The surface covered by the binder was a patch of strands and adjoining loops on a T9SS type A sorting domain-containing protein from Ignavibacteria. The binder was a helical minibinder of 74 residues. All structures and binding outcomes described here were computed rather than measured.

Target sequence: MEAEITVAGVPEGFTLGENYPNPFGGGVSGDGTGGISGDNTGTKIPFTVNETSPVKLTVYSSAGALVATLFEGTAEGGREYTITFNPREESSGVYFYRLETDKHSRTRKMLYLK

Starting binder: SRRERYTLAELRRVFDRLRERVARRYGPDSLEMQEARGLEYMFFFDGEGRSDEDYEELASEPEAREAFAEVLAQ

Computed backbone of the complex, before any changes:
Amino acid sequence: MEAEITVAGVPEGFTLGENYPNPFGGGVSGDGTGGISGDNTGTKIPFTVNETSPVKLTVYSSAGALVATLFEGTAEGGREYTITFNPREESSGVYFYRLETDKHSRTRKMLYLK
Amino acid sequence: SRRERYTLAELRRVFDRLRERVARRYGPDSLEMQEARGLEYMFFFDGEGRSDEDYEELASEPEAREAFAEVLAQ
């Protein structure tokens, strides 16, 4: 029998990084890219999982409304994923992105400037 | 921790204080208010079983940290 020494404070089993750029969107000063269709107005959300597992990456508004599901599927352990979020019809404001596995979740915020 | 550190009533008072502080300092229609409302929603997203990481995320926000201190510090 494997005597599992229970690891108190179990790590989440994944990492969820800060999105970049942040703030993002066509209204961000210094980028000057505004109006270029499908281009540099979005942001990239990096994540990894420690072990191959199903994950879901979603975006919510500050009021809790689901805005988008950016990734839903099996993520390969040890592989770095970088997922693009490029809102088309959303207002400027604070948004939250959430990565969840079957055991853990993590939420971070981002600022969209349309 | 497997157990909630605080009751739901205590946590609701913290978030009420957070919104009050943010409204007073930044205004009720500020980006900071949007952030505070979203922090509250996401903190309670899973219902039960807030993790140490959930508390750490909340404590990384200065106004939330102050609201915690005001409501729950003895």
């Amino acid at each position: 029998m494997e005597a599992e020494i229970t690891v108190a404070g179990v790590p989440e089993g994944f990492t969820l990084g800060e999105n970049y750029p942040n703030p993002f969107g066509g209204g961000v000063s210094g980028d000057g890219t505004g109006g270029i269709s499908g281009d540099n107005t979005g942001t990239k959300i990096p994540f990894t999982v420690n072990e191959t597992s199903p994950v879901k990456l979603t975006v919510y508004s500050s009021a809790g409304a689901l805005v988008a599901t950016l990734f839903e599927g099996t993520a390969e352990g040890g592989r770095e994923y970088t997922i693009t979020f490029n809102p088309r019809e959303e207002s400027s404001g604070v948004y939250f992105y959430r990565l969840e596995t079957d055991k853990h979740s993590r939420t971070r915020k981002m600022l969209y400037l349309k | 921790s497997r157990r909630e550190r605080y009751t739901l009533a205590e946590l609701r008072r913290v978030f009420d204080r957070l919104r009050e502080r943010v409204a007073r300092r930044y205004g009720p229609d500020s980006l900071e208010m949007q952030e505070a409302r979203g922090l509250e929603y996401m903190f309670f997203f899973d219902g039960e079983g807030r993790s140490d990481e959930d508390y750490e995320e909340l404590a990384s926000e200065p106004e939330a940290r102050e609201a915690f201190a005001e409501v729950l510090a003895q």

At the start, the binder's second helix lay across the strands, with L31 against target L111, Q34 hydrogen-bonded to the backbone of target V94, and M42 among target Y60, F96, R98 and T107. Binder acids formed salt bridges with target R98, R106 and K109. Each mutant was built from, and compared with, the best design so far, called the incumbent.

D46->W brought a predicted loss in complex formation. In the loop after the second helix, the aspartate had formed a salt bridge with target R98. Tryptophan leaned against target Y60 instead, while binder M42 lost R98 and binder F45 lost both Y60 and R98. The bulky ring apparently cost a charge pair and disturbed its neighbors, and the starting design stayed.

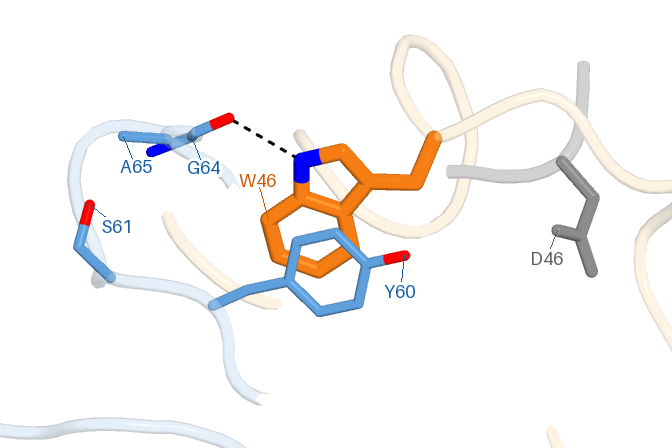
D46->W near target Y60, S61 and G64, with the old side chain gray, the new one orange and target residues blue. In every panel, a dashed line is a polar contact in that particular model; the discussion ignores those that don't recur across predictions.

L31->Y/E35->S/E48->R/E57->Q seemed, in the model, to favor complex formation, and the mutant became the incumbent. On the second helix, Y31 reached target G93 and L113 as well as L111, as a broader ring can. S35 replaced a salt bridge to target K109 with a hydrogen bond. On the third helix, Q57 gave up a salt bridge to target R106 and bonded to the backbone of T107. R48 brought a like charge near target R98, and binder L39 loosened from target F96. No substitution could be credited separately.

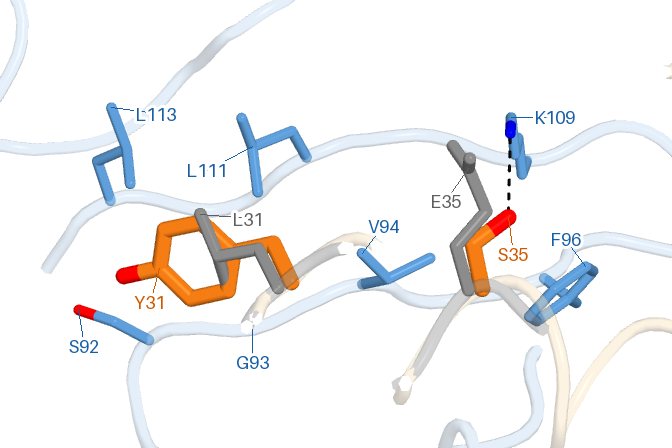
L31->Y and E35->S beside target G93, V94, K109, L111 and L113.

The predicted effect of L18->Y on binding was favorable, and it was carried forward. Neither leucine nor tyrosine at this first-helix position made a persistent target contact, although the binder settled differently on the target. The contacts did not explain the gain.

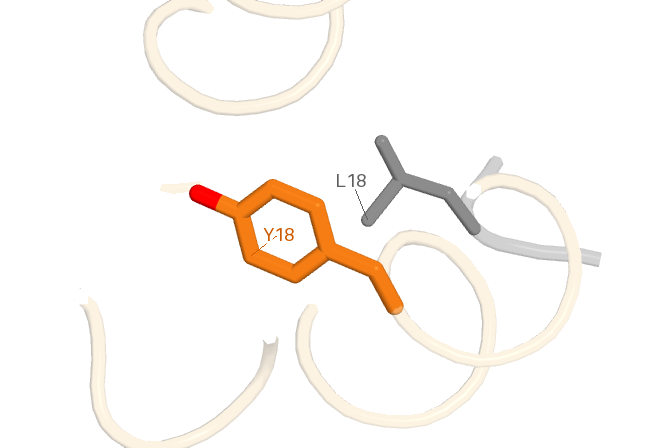
L18->Y, with no target residue near enough to be drawn.

The Y41->E mutant was predicted to be a much weaker binder than the incumbent. The tyrosine, on the second helix, had rested against target G64, and with glutamate no reliable complex was found. Glycine leaves its backbone exposed for a flat ring to cover, a role that a flexible, charged side chain probably could not fill.

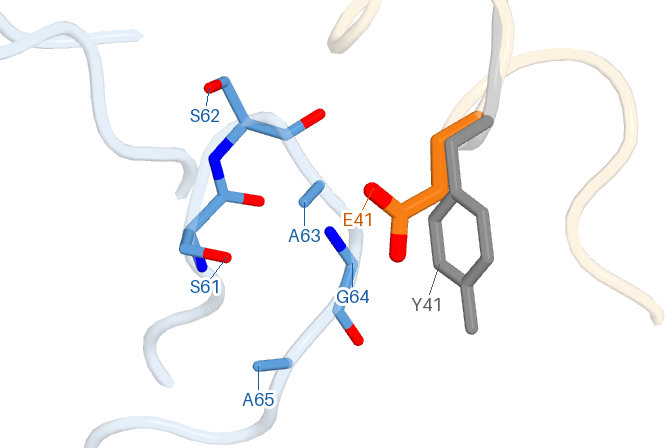
Y41->E, overlaid on the earlier pose, near target S62, A63 and G64.

Far weaker binding was computed for R2->P/G38->N/D46->S/Y55->F. The model could not place this mutant with confidence. Binder G38 had made a backbone hydrogen bond with target S62, and D46 had paired with target R98, whereas R2 and Y55 had no regular target partners. Crowding at 38 and the missing charge at 46 were both plausible causes.

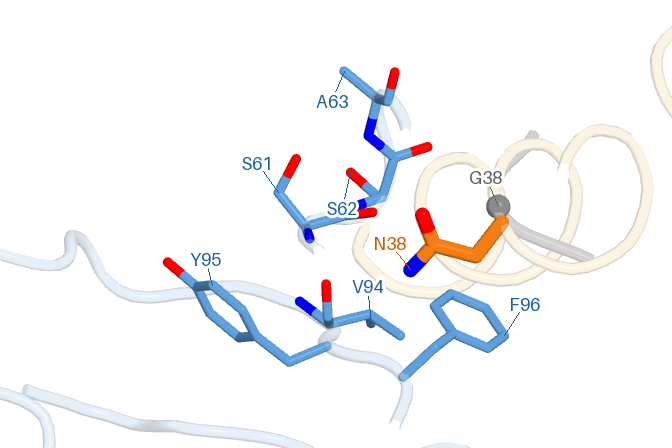
G38->N, overlaid on the earlier pose, near target S62, V94 and F96.

G38->N/Q57->L led to a large predicted loss, again without a dependable arrangement on the target. Asparagine added bulk where the two backbones met, and leucine could not reproduce the side-chain hydrogen bonding available to Q57 at the backbone of target T107. The shared G38->N raised suspicion of that position without isolating it.

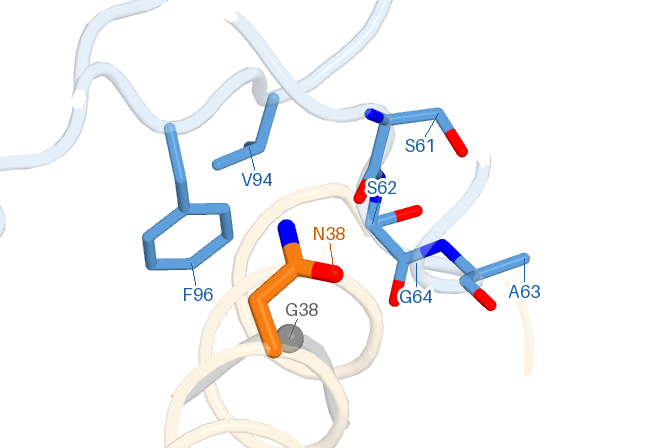
G38->N, overlaid on the earlier pose, near target S62, G64 and F96.

Relative to the incumbent, F45->L/E53->I/A64->Y/F68->R was predicted to disfavor complex formation. Binder F45 had lain against target Y60 and R98, and leucine held neither. E53 had contacted target P11 and R106, while isoleucine only grazed A8 and T107. Binder positions 64 and 68, in the fourth helix, stayed off the target. As the binder moved, its D52 bonded to the backbone of target T107 in place of Q57, and its D54 paired with target R106. These additions evidently did not offset the losses.

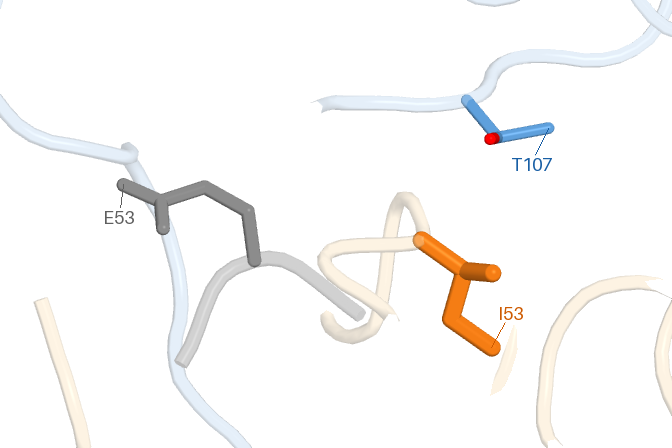
E53->I beside target T107, with the old binder overlaid on the new pose.

The computed effect of D52->Q was about neutral, so the incumbent stayed. The third-helix aspartate had no lasting target contact, and glutamine merely brushed target T6. Binder Q34 also picked up target S62. Position 52 seemed to lie at the rim, where neither its charge nor these small additions mattered much.

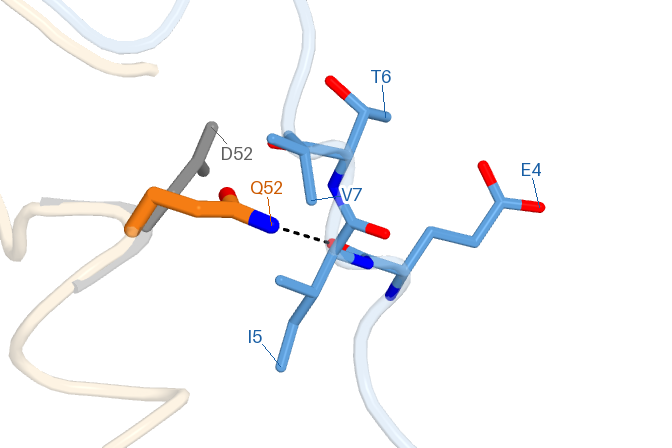
D52->Q beside target E4, I5, T6 and V7.

The S35->T/M42->T/S51->Y/E61->F mutant was modelled as much the weaker binder, with no trustworthy placement. Binder S35 had touched target V94 and bonded to K109, and binder E61 had formed a salt bridge with that lysine. M42 had reached target Y60, F96, R98 and T107, a spread that short, branched threonine was unlikely to cover. S51 had no regular partner. Lost packing and lost charge pairing could each have contributed.

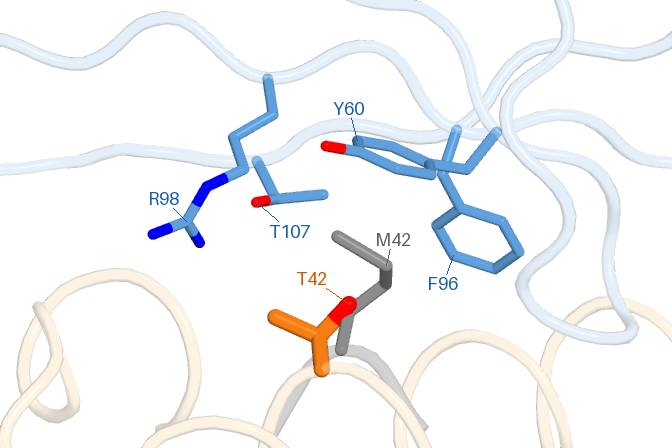
M42->T, overlaid on the earlier pose, among target Y60, F96, R98 and T107.

Computation gave far weaker binding for S35->Q/R48->E, and no convincing complex. Restoring glutamate at 48 removed a like charge near target R98, which looked helpful on paper. Glutamine, meanwhile, replaced the compact serine beside target V94 and K109. Since the starting design had accommodated glutamate at both positions, neither size nor charge alone explained the result.

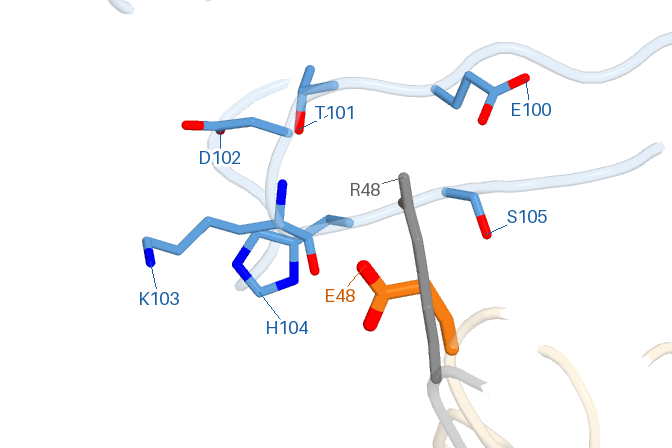
R48->E, overlaid on the earlier pose, near target E100, D102, K103 and H104.

For D52->S/E61->G, the predicted consequence was a large loss. Serine only skimmed target V7, A8 and G9, while glycine removed the salt bridge from binder position 61 to target K109. The binder slid, bringing its L11 against target I5 but parting G38 from target S62 and F45 from target Y60 and R98. Given the earlier tolerance at 52, the missing glutamate was the likelier cause.

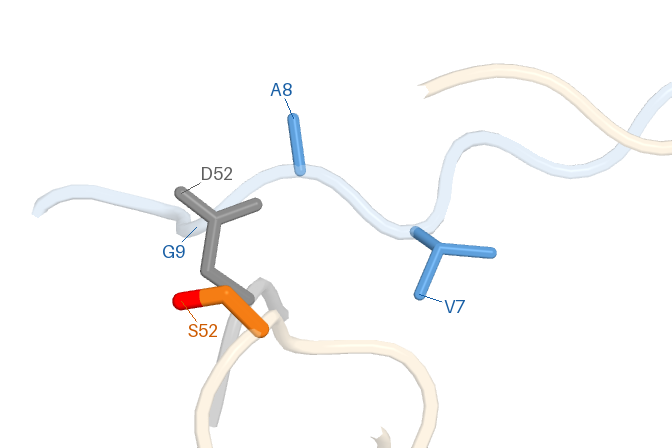
D52->S beside target V7, A8 and G9, with the old binder overlaid on the new pose.

Q34->Y/F45->E/D46->N/D52->N appeared in the model to disfavor complex formation strongly, leaving the binding geometry uncertain. Tyrosine replaced the amide that had bonded to the backbone of target V94. Glutamate removed the ring lying against target Y60 and R98, and N46 lacked the charge for a salt bridge to R98. With so much altered, including the rim position 52, the cause could not be assigned.

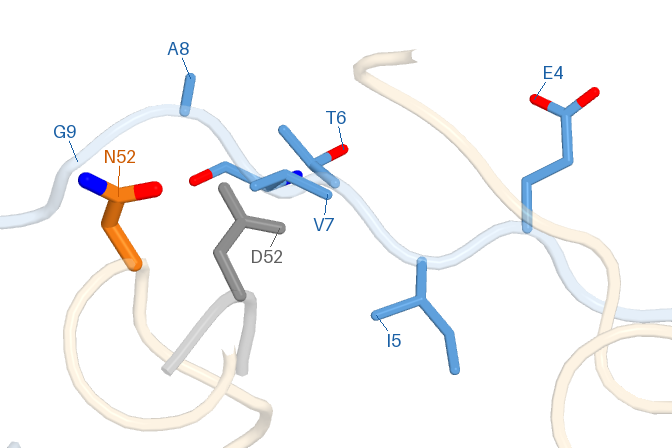
D52->N near target I5, T6, V7 and A8.

The predicted effect of G38->A was severely detrimental. Glycine had allowed the second helix to approach target S62 backbone to backbone, and one added methyl group left no credible complex. Alanine normally suits a helix better than glycine, so lack of room was the natural inference, and it also fitted both mutants carrying asparagine here.

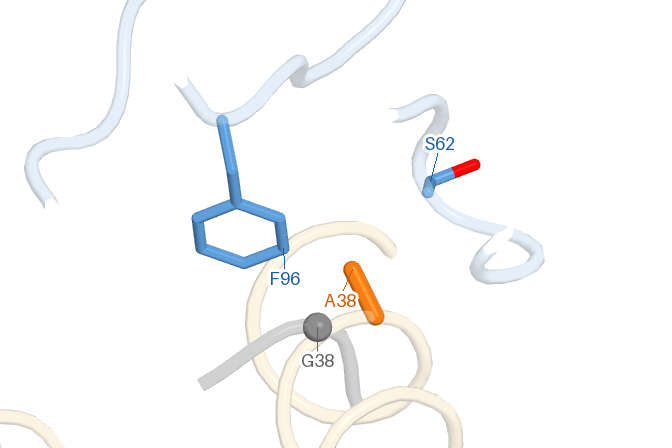
G38->A beside target S62 and F96.

The E53->Q/E61->Q mutant was expected to bind far more weakly than the incumbent, and the model did not settle on a complex. Both substitutions kept shape but removed charge. This should have eased repulsion between binder position 53 and target E12, but it also erased the salt bridge from 61 to target K109 and any attraction of E53 to target R106. The pair of acids seemed to matter for its charge.

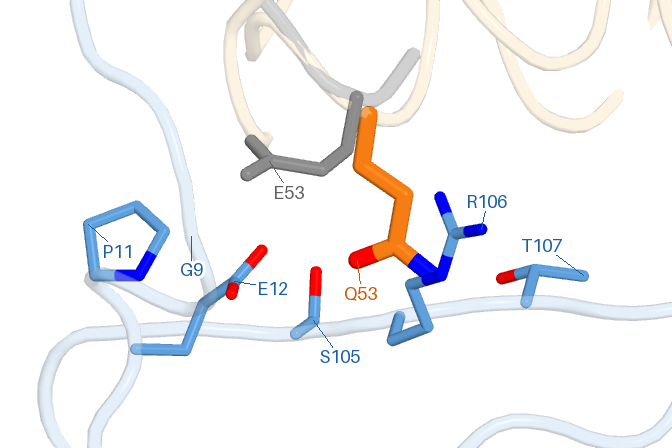
E53->Q, overlaid on the earlier pose, near target P11, E12 and R106.

Much weaker binding was calculated for S35->H. Serine had fitted against target V94 while bonding to K109, and histidine yielded no reliable placement. A rigid ring may have been hard to accommodate there, although the mixed record of glutamate, glutamine and threonine argued against a simple size rule.

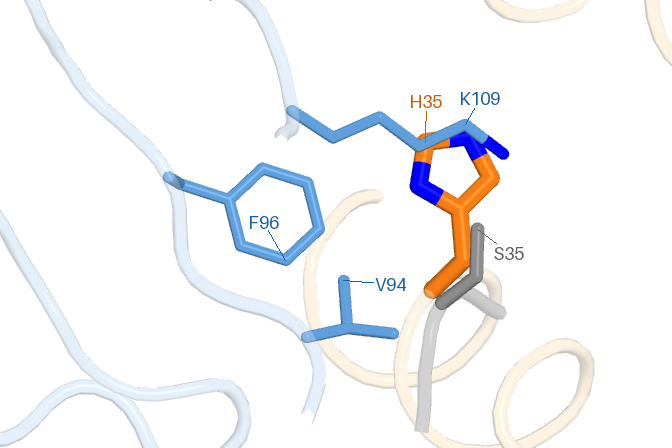
S35->H, overlaid on the earlier pose, beside target V94, F96 and K109.

L39->K/F45->Y/D46->E/S51->T produced a large predicted loss, with the binder's position unresolved. Lysine put a charge where leucine had lightly touched target F96, on an already basic face. The other substitutions were conservative, but tyrosine added a hydroxyl near target Y60 and R98, and glutamate lengthened the partner of R98. S51 had made no regular contact. None was tested alone.

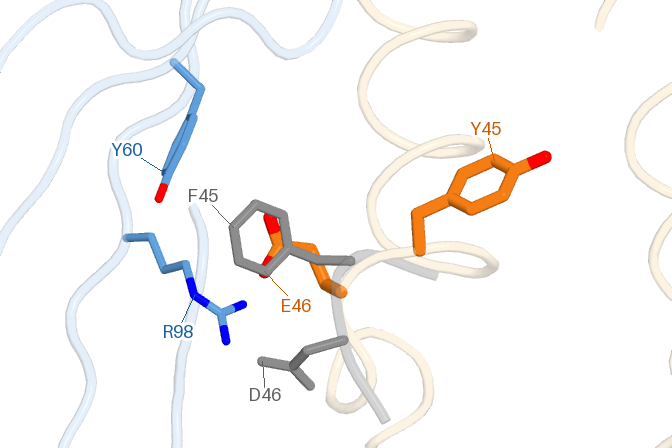
F45->Y and D46->E, overlaid on the earlier pose, beside target Y60 and R98.

M42->F/D52->T was predicted to favor complex formation, and this mutant became the incumbent. Phenylalanine kept target Y60, F96 and T107 and exchanged R98 for G64, plausibly suiting the aromatic surroundings. T52 bonded to the backbone of target G9. As the binder readjusted, its D46 bonded to target S105 and its D54 paired with target R106. Binder S35 left target V94, F45 left target Y60, and G38 lost its bond to target S62, so that bond itself seemed dispensable. The credit belonged to the pair.

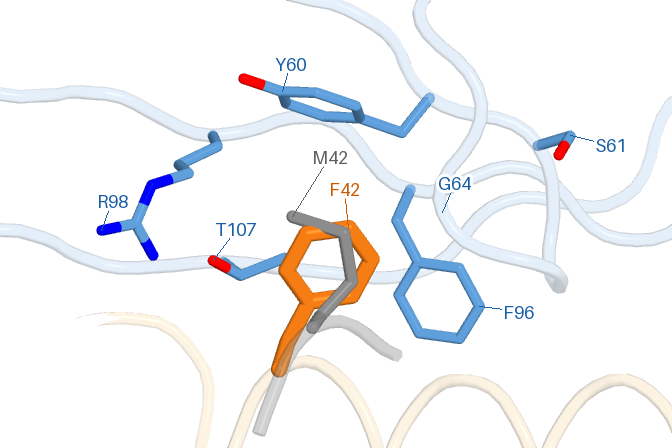
M42->F among target Y60, G64, F96, R98 and T107.

The modelled effect of Y6->N/L11->N/R37->L/F42->N was strongly detrimental, and no well-defined complex emerged. Binder Y6 had grazed target E4 and I5, R37 had grazed target S62, and L11 had no persistent partner. Replacing F42 with a small polar amide probably emptied the space between target Y60 and F96, though the other substitutions could have contributed.

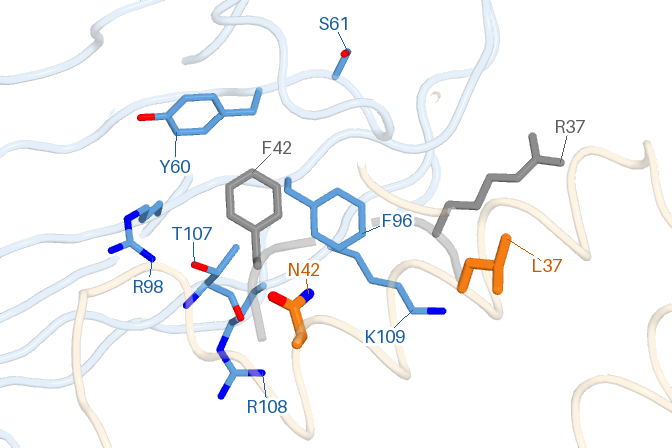
F42->N and R37->L, overlaid on the earlier pose, near target Y60, F96, R98 and T107.

The best design overall therefore carried L18->Y/L31->Y/E35->S/M42->F/E48->R/D52->T/E57->Q. It was predicted to bind far better than the start, with a confidently modelled interface.

Final binder: SRRERYTLAELRRVFDRYRERVARRYGPDSYEMQSARGLEYFFFFDGRGRSTEDYEQLASEPEAREAFAEVLAQ

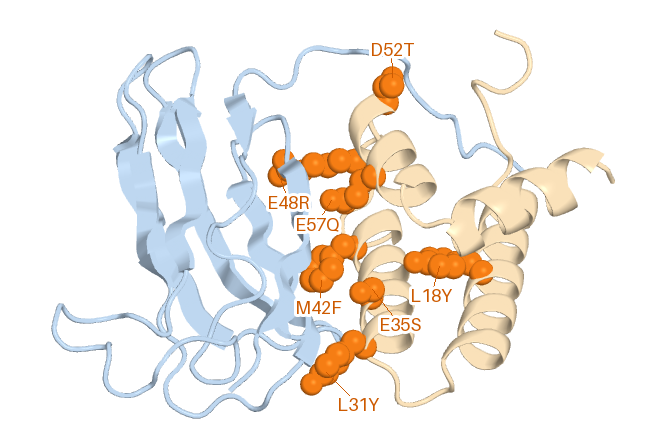
The final complex, with the target pale blue, the binder pale orange and the substituted side chains as orange spheres.

For this target, the predictions favored a second helix lying close to the strands, with glycine at binder position 38 and serine at 35 beside target K109. They favored aromatic rings at 31 over target L111 and L113, at 41 over G64, at 42 between Y60 and F96, and at 45 against R98. Around these, the preferred design placed acids at 46, 54 and 61 opposite target R98, R106 and K109, while Q34, T52 and Q57 bonded to exposed target backbone. Tyrosine at 18 helped for reasons the contacts did not reveal.

Single substitutions argued against even a methyl group at 38, histidine at 35, glutamate at 41 and tryptophan at 46. Less directly, the predictions discouraged small polar residues at 42 and removal of the negative charge at 61.